# Side-chain changes in a nanobody against a PepSY domain-containing protein

The target is a PepSY domain-containing protein from Sphingomonas.

Target sequence: MNFDRAGWAAERGNYDGESRRGGMVAQLDDAGITVGAARETVRSLLGEPDSTGPAADIYFLGRSATGPSFETYRIDYDSAGKVRAARVQRS

Starting nanobody, numbered sequentially: QVQLVESGGGLVQPGGRLRLSCAASGFPFGMADMQWYRQSPGTERELVAAISNDGGITDYGDSVKGRFTISRDNAKTTVYLEMNSLKPEDTATYYCSAEFFEFPYWGRGTQVTVSS

Co-folded model of the target and the binder:
């Protein structure tokens, strides 16, 4: 199943509800978001993160339709700027 | 780009009052917890006050409890610190901070000096 890059990008800034990004997370490994991938490759594929730190990028995945909870996709990088972990986190 | 701009600092006599403002932009303000920190030269930054994203939960450092009040106006994307009964030990640079999506963001600070 091909990763819908345009659909992912179109959801940037959509903080007020459900987002299509949550349903796309299962395709990210096959699209190249794997341990060892360069941070630049991740950003080329996923675009600007919604929040970022020295060794991590955070992408907003959407809010619950019925409550305040939301999910993010957190990508951690090692000292060489390579993905060391990528995971969904719930608030 | 995230911006946090503090204002309202200045020189005030002991027992005086000030109101600090922090104008925020470039992020989903209503999803962010907001804080005020302060720091004097040679000391670590300390938490002064915190307010949850919806305004429902506030917290204060022990040394300011009962004298300072944090509030927020989500329509104006602004957080406030009302400071009453100011003491010389309140002299510090005051920093606005936002936390959203796991990472903190900081303003440049505004100076408060309490001196007779």
């Amino acid at each position: 199943m091909n990763f819908d890059r345009a659909g992912w990008a179109a959801e940037r800034g959509n903080y007020d509800g459900e987002s299509r990004r949550g349903g796309m997370v299962a395709q990210l490994d096959d699209a190249g978001i794997t341990v060892g991938a360069a941070r630049e490759t991740v950003r080329s594929l996923l675009g600007e993160p919604d929040s970022t730190g020295p060794a991590a990028d955070i992408y907003f995945l959407g809010r619950s339709a019925t409550g305040p909870s939301f999910e993010t996709y957190r990508i951690d990088y090692d000292s060489a700027g390579k993905v060391r972990a990528a995971r969904v986190q719930r608030s | 780009q995230v911006q946090l701009v503090e204002s309202g600092g200045g020189l005030v006599q002991p027992g005086g009052r000030l109101r600090l403002s922090c104008a925020a932009s470039g992020f989903p303000f209503g999803m962010a917890d907001m804080q005020w920190y302060r720091q004097s030269p040679g000391t670590e930054r300390e938490l002064v006050a915190a307010i949850s994203n919806d305004g429902g939960i506030t917290d204060y450092g022990d040394s300011v409890k009962g004298r300072f009040t944090i509030s927020r106006d989500n329509a104006k994307t602004t957080v406030y610190l009302e400071m009453n009964s100011l003491k010389p030990e309140d002299t510090a640079t005051y920093y606005c901070s936002a936390e959203f999506f796991e990472f903190p963001y900081w303003g440049r600070g505004t100076q408060v000096t309490v001196s007779s």

All structures and binding effects described here are computed predictions, not experimental results.

## Round 1: F100M

F100M, in the binder's CDR3, is predicted to diminish binding. Phe100 only grazes target Asp50 and Ser51, yet methionine leaves no reliable pose, so the ring may help shape the loop. The starting design remains the template.

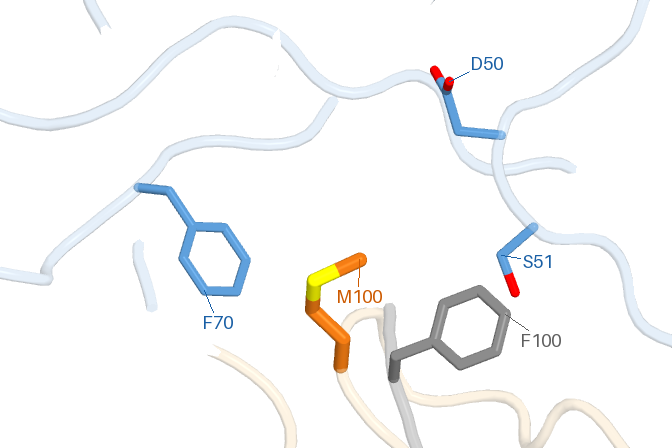
F100M near target Asp50, Ser51 and Phe70, with the old side chain gray, the new one orange and target residues blue. Throughout, dashed lines are the polar contacts of just the one model drawn; some don't hold up in repeat predictions, and the text doesn't count them.

## Round 2: P28K, F101L, F103L

Together, P28K in CDR1 and F101L and F103L in CDR3 are predicted to boost binding greatly, and this becomes the template. Lys28 keeps the proline's contact with target Tyr15. Leu101 still rests against target Asp50, Ser51, Phe60 and Phe70, but gives up Tyr15, Ile58, Thr72 and a backbone hydrogen bond to Ser51. Leu103 retains target Thr52, Ala56 and Ile58 and trades Gly53 for Ser51.

Binder Phe100 now reaches Tyr15, and binder Glu102 switches its hydrogen bond from target Gln89 to Thr72. The smaller leucines may let the loop settle against the target's strands, although no change is tested alone.

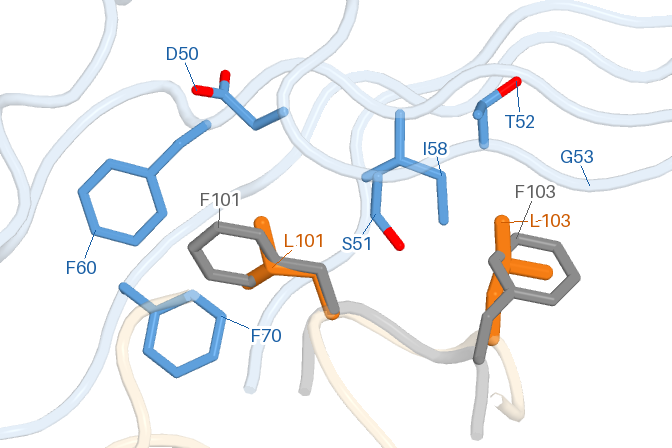
F101L and F103L beside target Ser51, Thr52, Ile58, Phe60 and Phe70.

## Round 3: F100H, E102S

The F100H and E102S variant comes out far behind in the prediction. In the template, Phe100 lies against target Tyr15 and Ser51, and Glu102 forms a salt bridge with target Arg74. Histidine is smaller and more polar, and serine is short and uncharged; either could explain why the pose becomes uncertain.

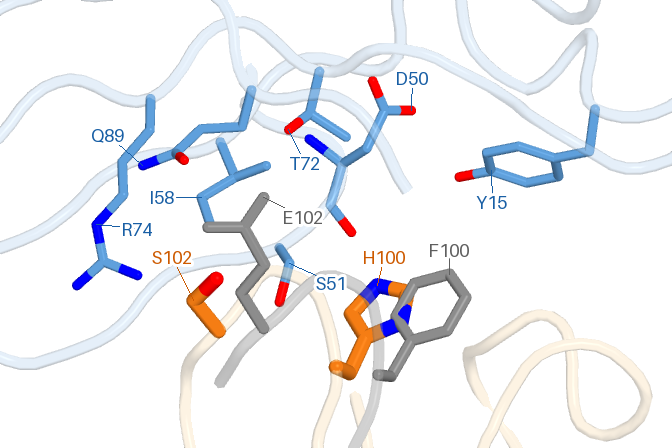
F100H and E102S overlaid on the template's pose, near target Tyr15, Ser51 and Arg74.

## Round 4: F100P, L101Y, Y105F

Combining F100P, L101Y and Y105F is predicted to be strongly deleterious, and no dependable pose emerges. Proline restricts the backbone where Phe100 hydrogen-bonds to target Ser51, and tyrosine adds bulk at 101. Phenylalanine lacks the hydroxyl that presumably links Tyr105 to target Ser51 and the Thr52 backbone.

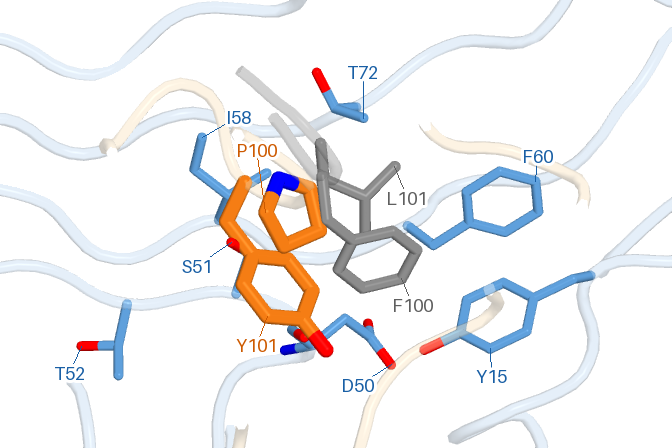
L101Y and F100P overlaid on the template's pose, near target Tyr15, Ser51 and Phe60.

## Round 5: M31I

M31I, in CDR1, is predicted to diminish binding sharply. Met31 nestles among target Tyr15, Phe60 and Phe70, whereas the isoleucine variant cannot be placed with confidence. A flexible, sulfur-bearing chain probably fits these aromatic rings better than a shorter, branched one.

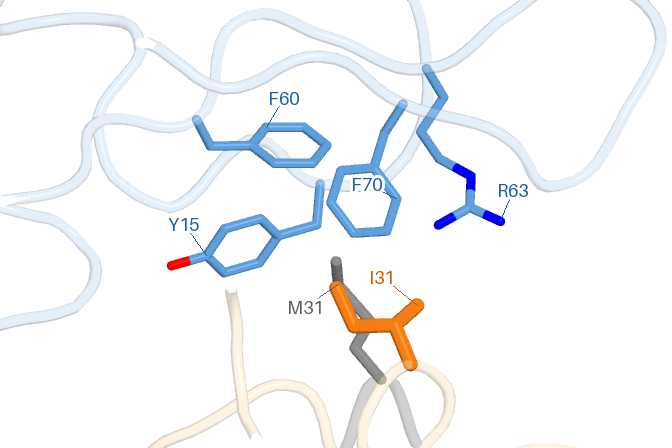
M31I beside target Tyr15, Phe60 and Phe70.

## Round 6: L101M, Y105F

With L101M and Y105F, the design falls far behind in the prediction and has no settled pose. Methionine alters the shape presented to target Phe60 and Phe70, and Tyr105 again loses its hydroxyl. Sharing Y105F with round 4 makes that change suspect, without isolating it.

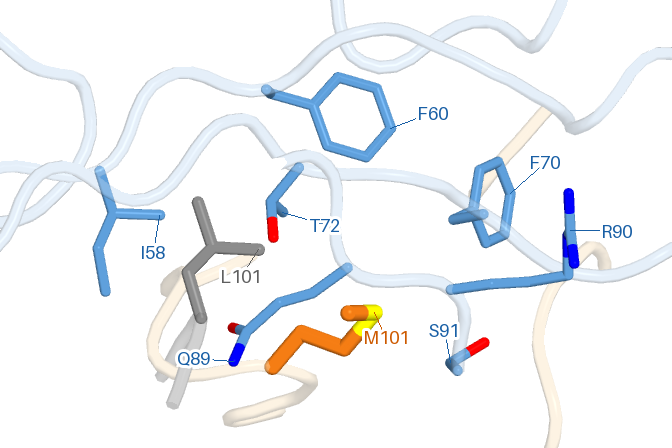
L101M near target Ile58, Phe60, Phe70 and Thr72.

## Round 7: N53S

N53S is predicted to be neutral, and the template is kept. Neither asparagine nor serine at this CDR2 position holds a steady contact with the target, which probably explains the tolerance.

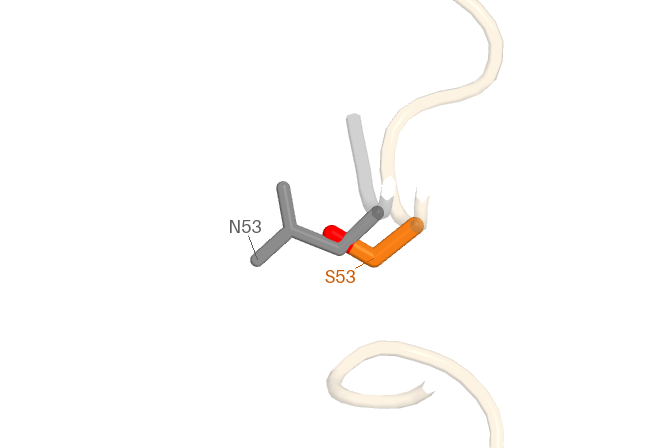
N53S, with no target residue close enough to draw.

## Round 8: F100A

F100A is predicted to be highly deleterious. Alanine could still offer its backbone to target Ser51, but lacks the ring that meets Tyr15. The resulting uncertain pose suggests that the side chain itself matters.

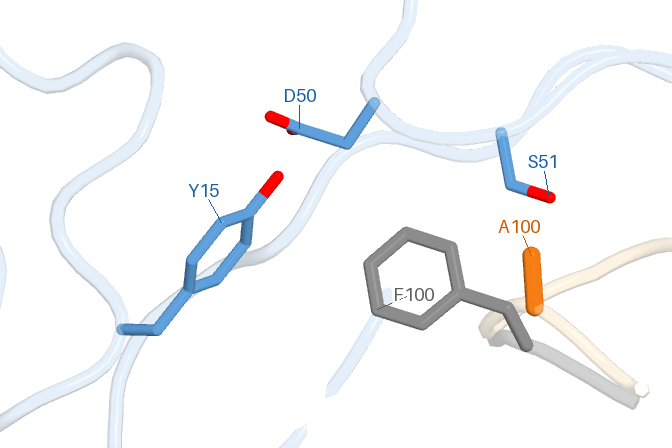
F100A overlaid on the template's pose, near target Tyr15, Asp50 and Ser51.

## Round 9: L101F, L103Y

The prediction puts L101F with L103Y far behind the template. Rings replace the leucines that sit against target Phe60 and Phe70 and against Ala56 and Ile58. No reliable pose results, possibly because the added bulk disturbs the loop's fit.

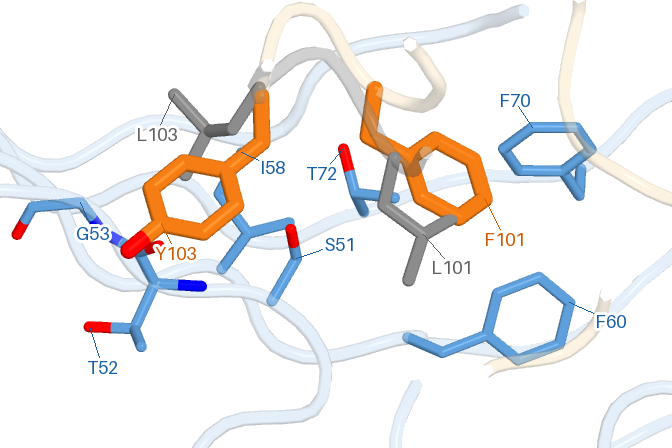
L101F and L103Y overlaid on the template's pose, near target Thr52, Ile58, Phe60 and Phe70.

## Round 10: M31V, L103I

M31V plus L103I is predicted to diminish binding greatly, leaving the complex poorly defined. Valine shortens the reach toward the target's aromatic cluster, echoing M31I. Isoleucine reshapes the side chain facing target Ala56 and Ile58, but its own effect cannot be separated.

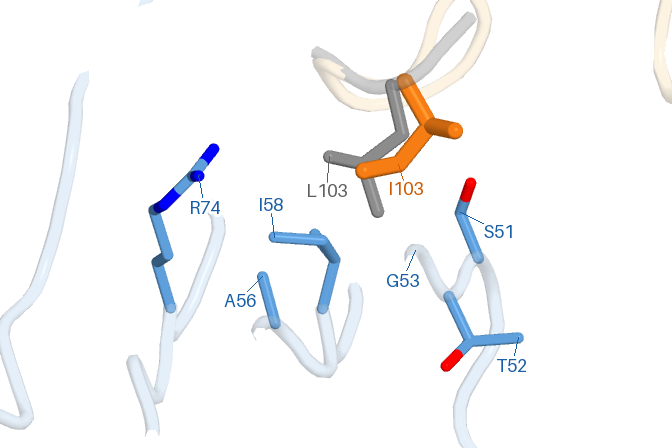
L103I beside target Ser51, Thr52, Ala56 and Ile58.

## Round 11: F100Q

F100Q also comes out far behind in the prediction, without a trustworthy pose. Glutamine is polar and flexible, and probably cannot replace the broad ring that Phe100 sets against target Tyr15.

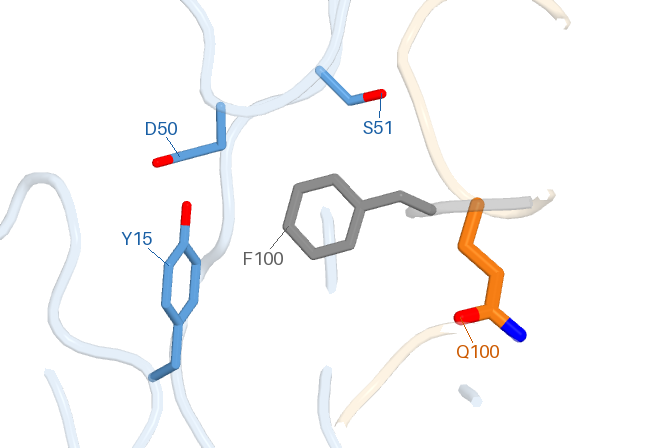
F100Q overlaid on the template's pose, near target Tyr15, Asp50 and Ser51.

## Round 12: G30H, L101F, L103F

G30H, L101F and L103F are jointly predicted to be strongly deleterious. Gly30 in CDR1 has no steady target contact, though histidine could restrict its backbone. The phenylalanines restore bulk against the target's strands, and either effect might account for the unresolved pose.

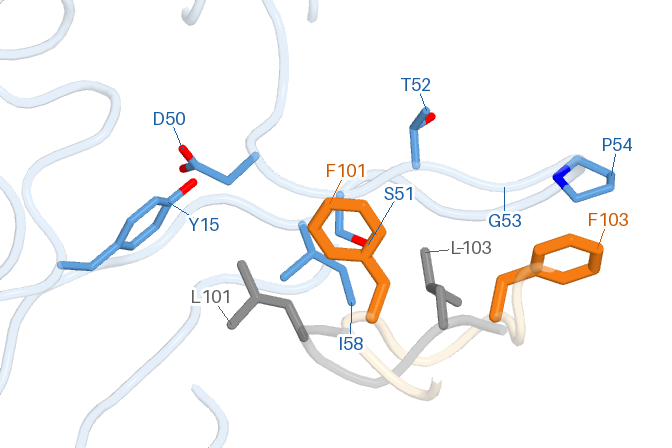
L101F and L103F overlaid on the template's pose, near target Asp50, Ser51, Thr52 and Ile58.

## Round 13: I57T, E102Y

I57T with E102Y is predicted to be beneficial, and both enter the template. Binder position 57, in CDR2, makes no lasting contact before or after. Tyr102 gives up the glutamate's salt bridge to target Arg74 and hydrogen bond to Thr72, and instead lies across Ile58, Phe70, Thr72 and Gln89. Binder Met31 loses touch with Phe70. Broader packing at 102 plausibly outweighs these losses, although a contribution from I57T cannot be excluded.

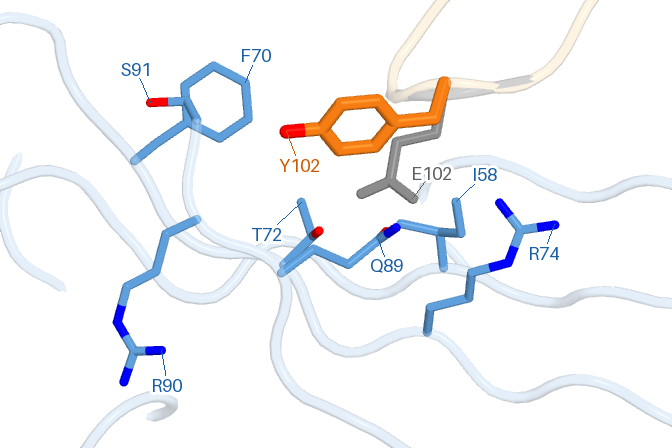
E102Y beside target Ile58, Phe70, Thr72, Arg74 and Gln89.

## Round 14: L101F, L103F

Reverting through L101F and L103F is predicted to diminish binding severely. The leucines' fit along target Ser51, Ile58 and Phe60 gives way to an uncertain pose. With nothing else changed, this supports the leucine pair in the present template, without showing which matters more.

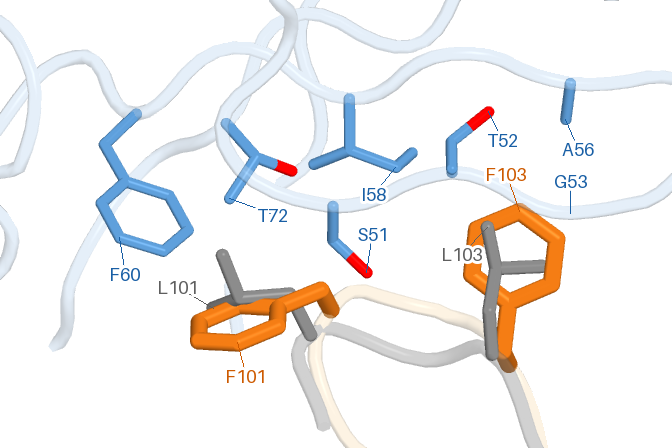
L101F and L103F near target Ser51, Thr52, Ile58 and Phe60.

## Round 15: F100H, L101F, Y105R

A variant carrying F100H, L101F and Y105R lands far behind in the prediction and cannot be positioned reliably. It shrinks the ring facing target Tyr15, enlarges the residue facing Phe60, and puts a flexible, charged chain where Tyr105 bonds to Ser51 and Thr52. Any of these could be responsible.

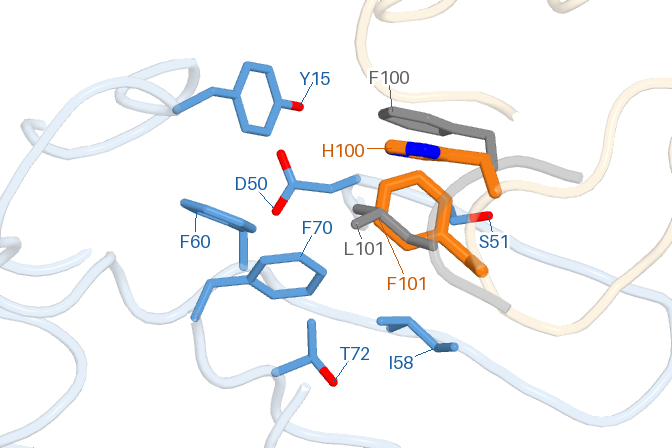
L101F and F100H overlaid on the template's pose, near target Tyr15, Ser51, Phe60 and Phe70.

## Round 16: Y102D, L103R, Y105E

Y102D, L103R and Y105E together are predicted to be highly deleterious, with no credible pose. Charged groups replace the residues covering target Ile58 and the tyrosine bonded to Ser51. Burying charge against a partly nonpolar surface is likely to be costly.

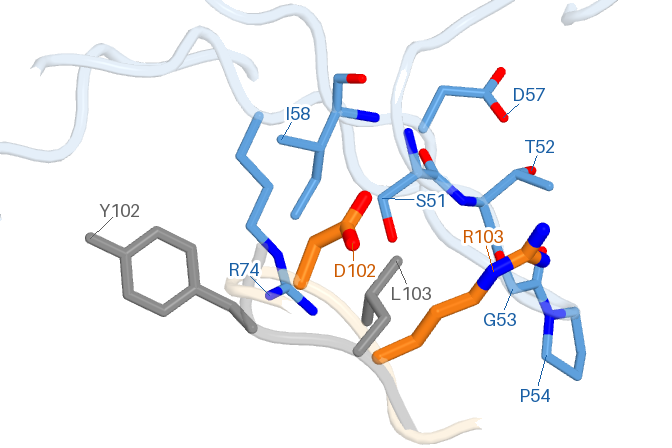
Y102D and L103R overlaid on the template's pose, near target Thr52, Ile58 and Arg74.

## Round 17: F100W

F100W is predicted to boost binding and is retained. Trp100 preserves the contacts with target Tyr15 and Ser51, including the backbone hydrogen bond. It adds a hydrogen bond to the target Asp50 backbone, presumably through its indole NH. Binder Lys28 gains a salt bridge with target Asp16, and Met31 regains Phe70. A large ring bearing a donor appears to suit this site.

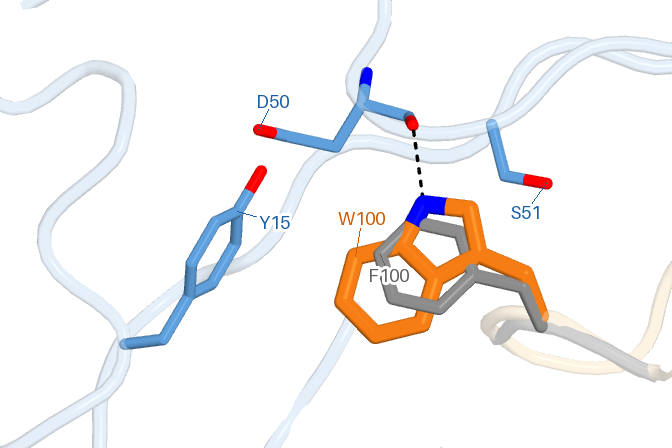
F100W beside target Tyr15, Asp50 and Ser51.

## Final design

The best design carries P28K, I57T, F100W, L101, E102Y and L103 substitutions relative to the start, with leucine replacing phenylalanine at both 101 and 103. It comes out far ahead of the starting nanobody in the prediction, with a confidently modelled interface.

Final sequence: QVQLVESGGGLVQPGGRLRLSCAASGFKFGMADMQWYRQSPGTERELVAAISNDGGTTDYGDSVKGRFTISRDNAKTTVYLEMNSLKPEDTATYYCSAEWLYLPYWGRGTQVTVSS

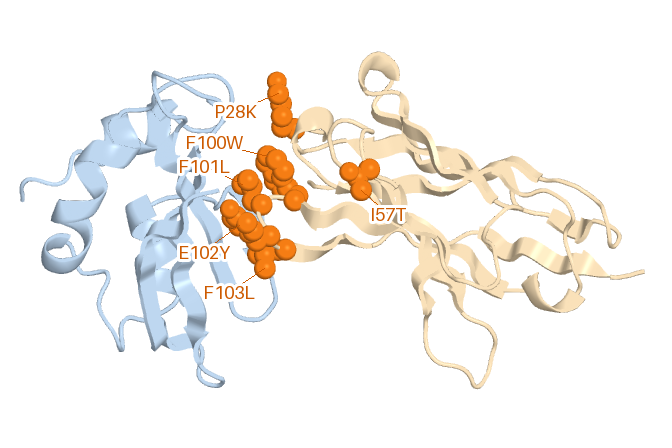
The final complex, with the target pale blue, the binder pale orange and side chains that differ from the start as orange spheres.

## What the target favors

The predictions favor an interface carried by CDR3, with support from CDR1. Binder position 100 does best with a large aromatic against target Tyr15, especially tryptophan, which also bonds to the Asp50 backbone. Flexible Met31 suits the cluster of target Tyr15, Phe60 and Phe70, while Lys28 can pair with Asp16. Leucines at 101 and 103 fit the target's strands, and Tyr102 covers Ile58 and Thr72 without needing a salt bridge. Tyr105 supplies hydrogen bonds to Ser51 and the Thr52 backbone, though it is never changed alone.

The predictions argue against non-aromatic residues at 100, short branched residues at 31, paired rings at 101 and 103, and charges introduced together at 102, 103 and 105.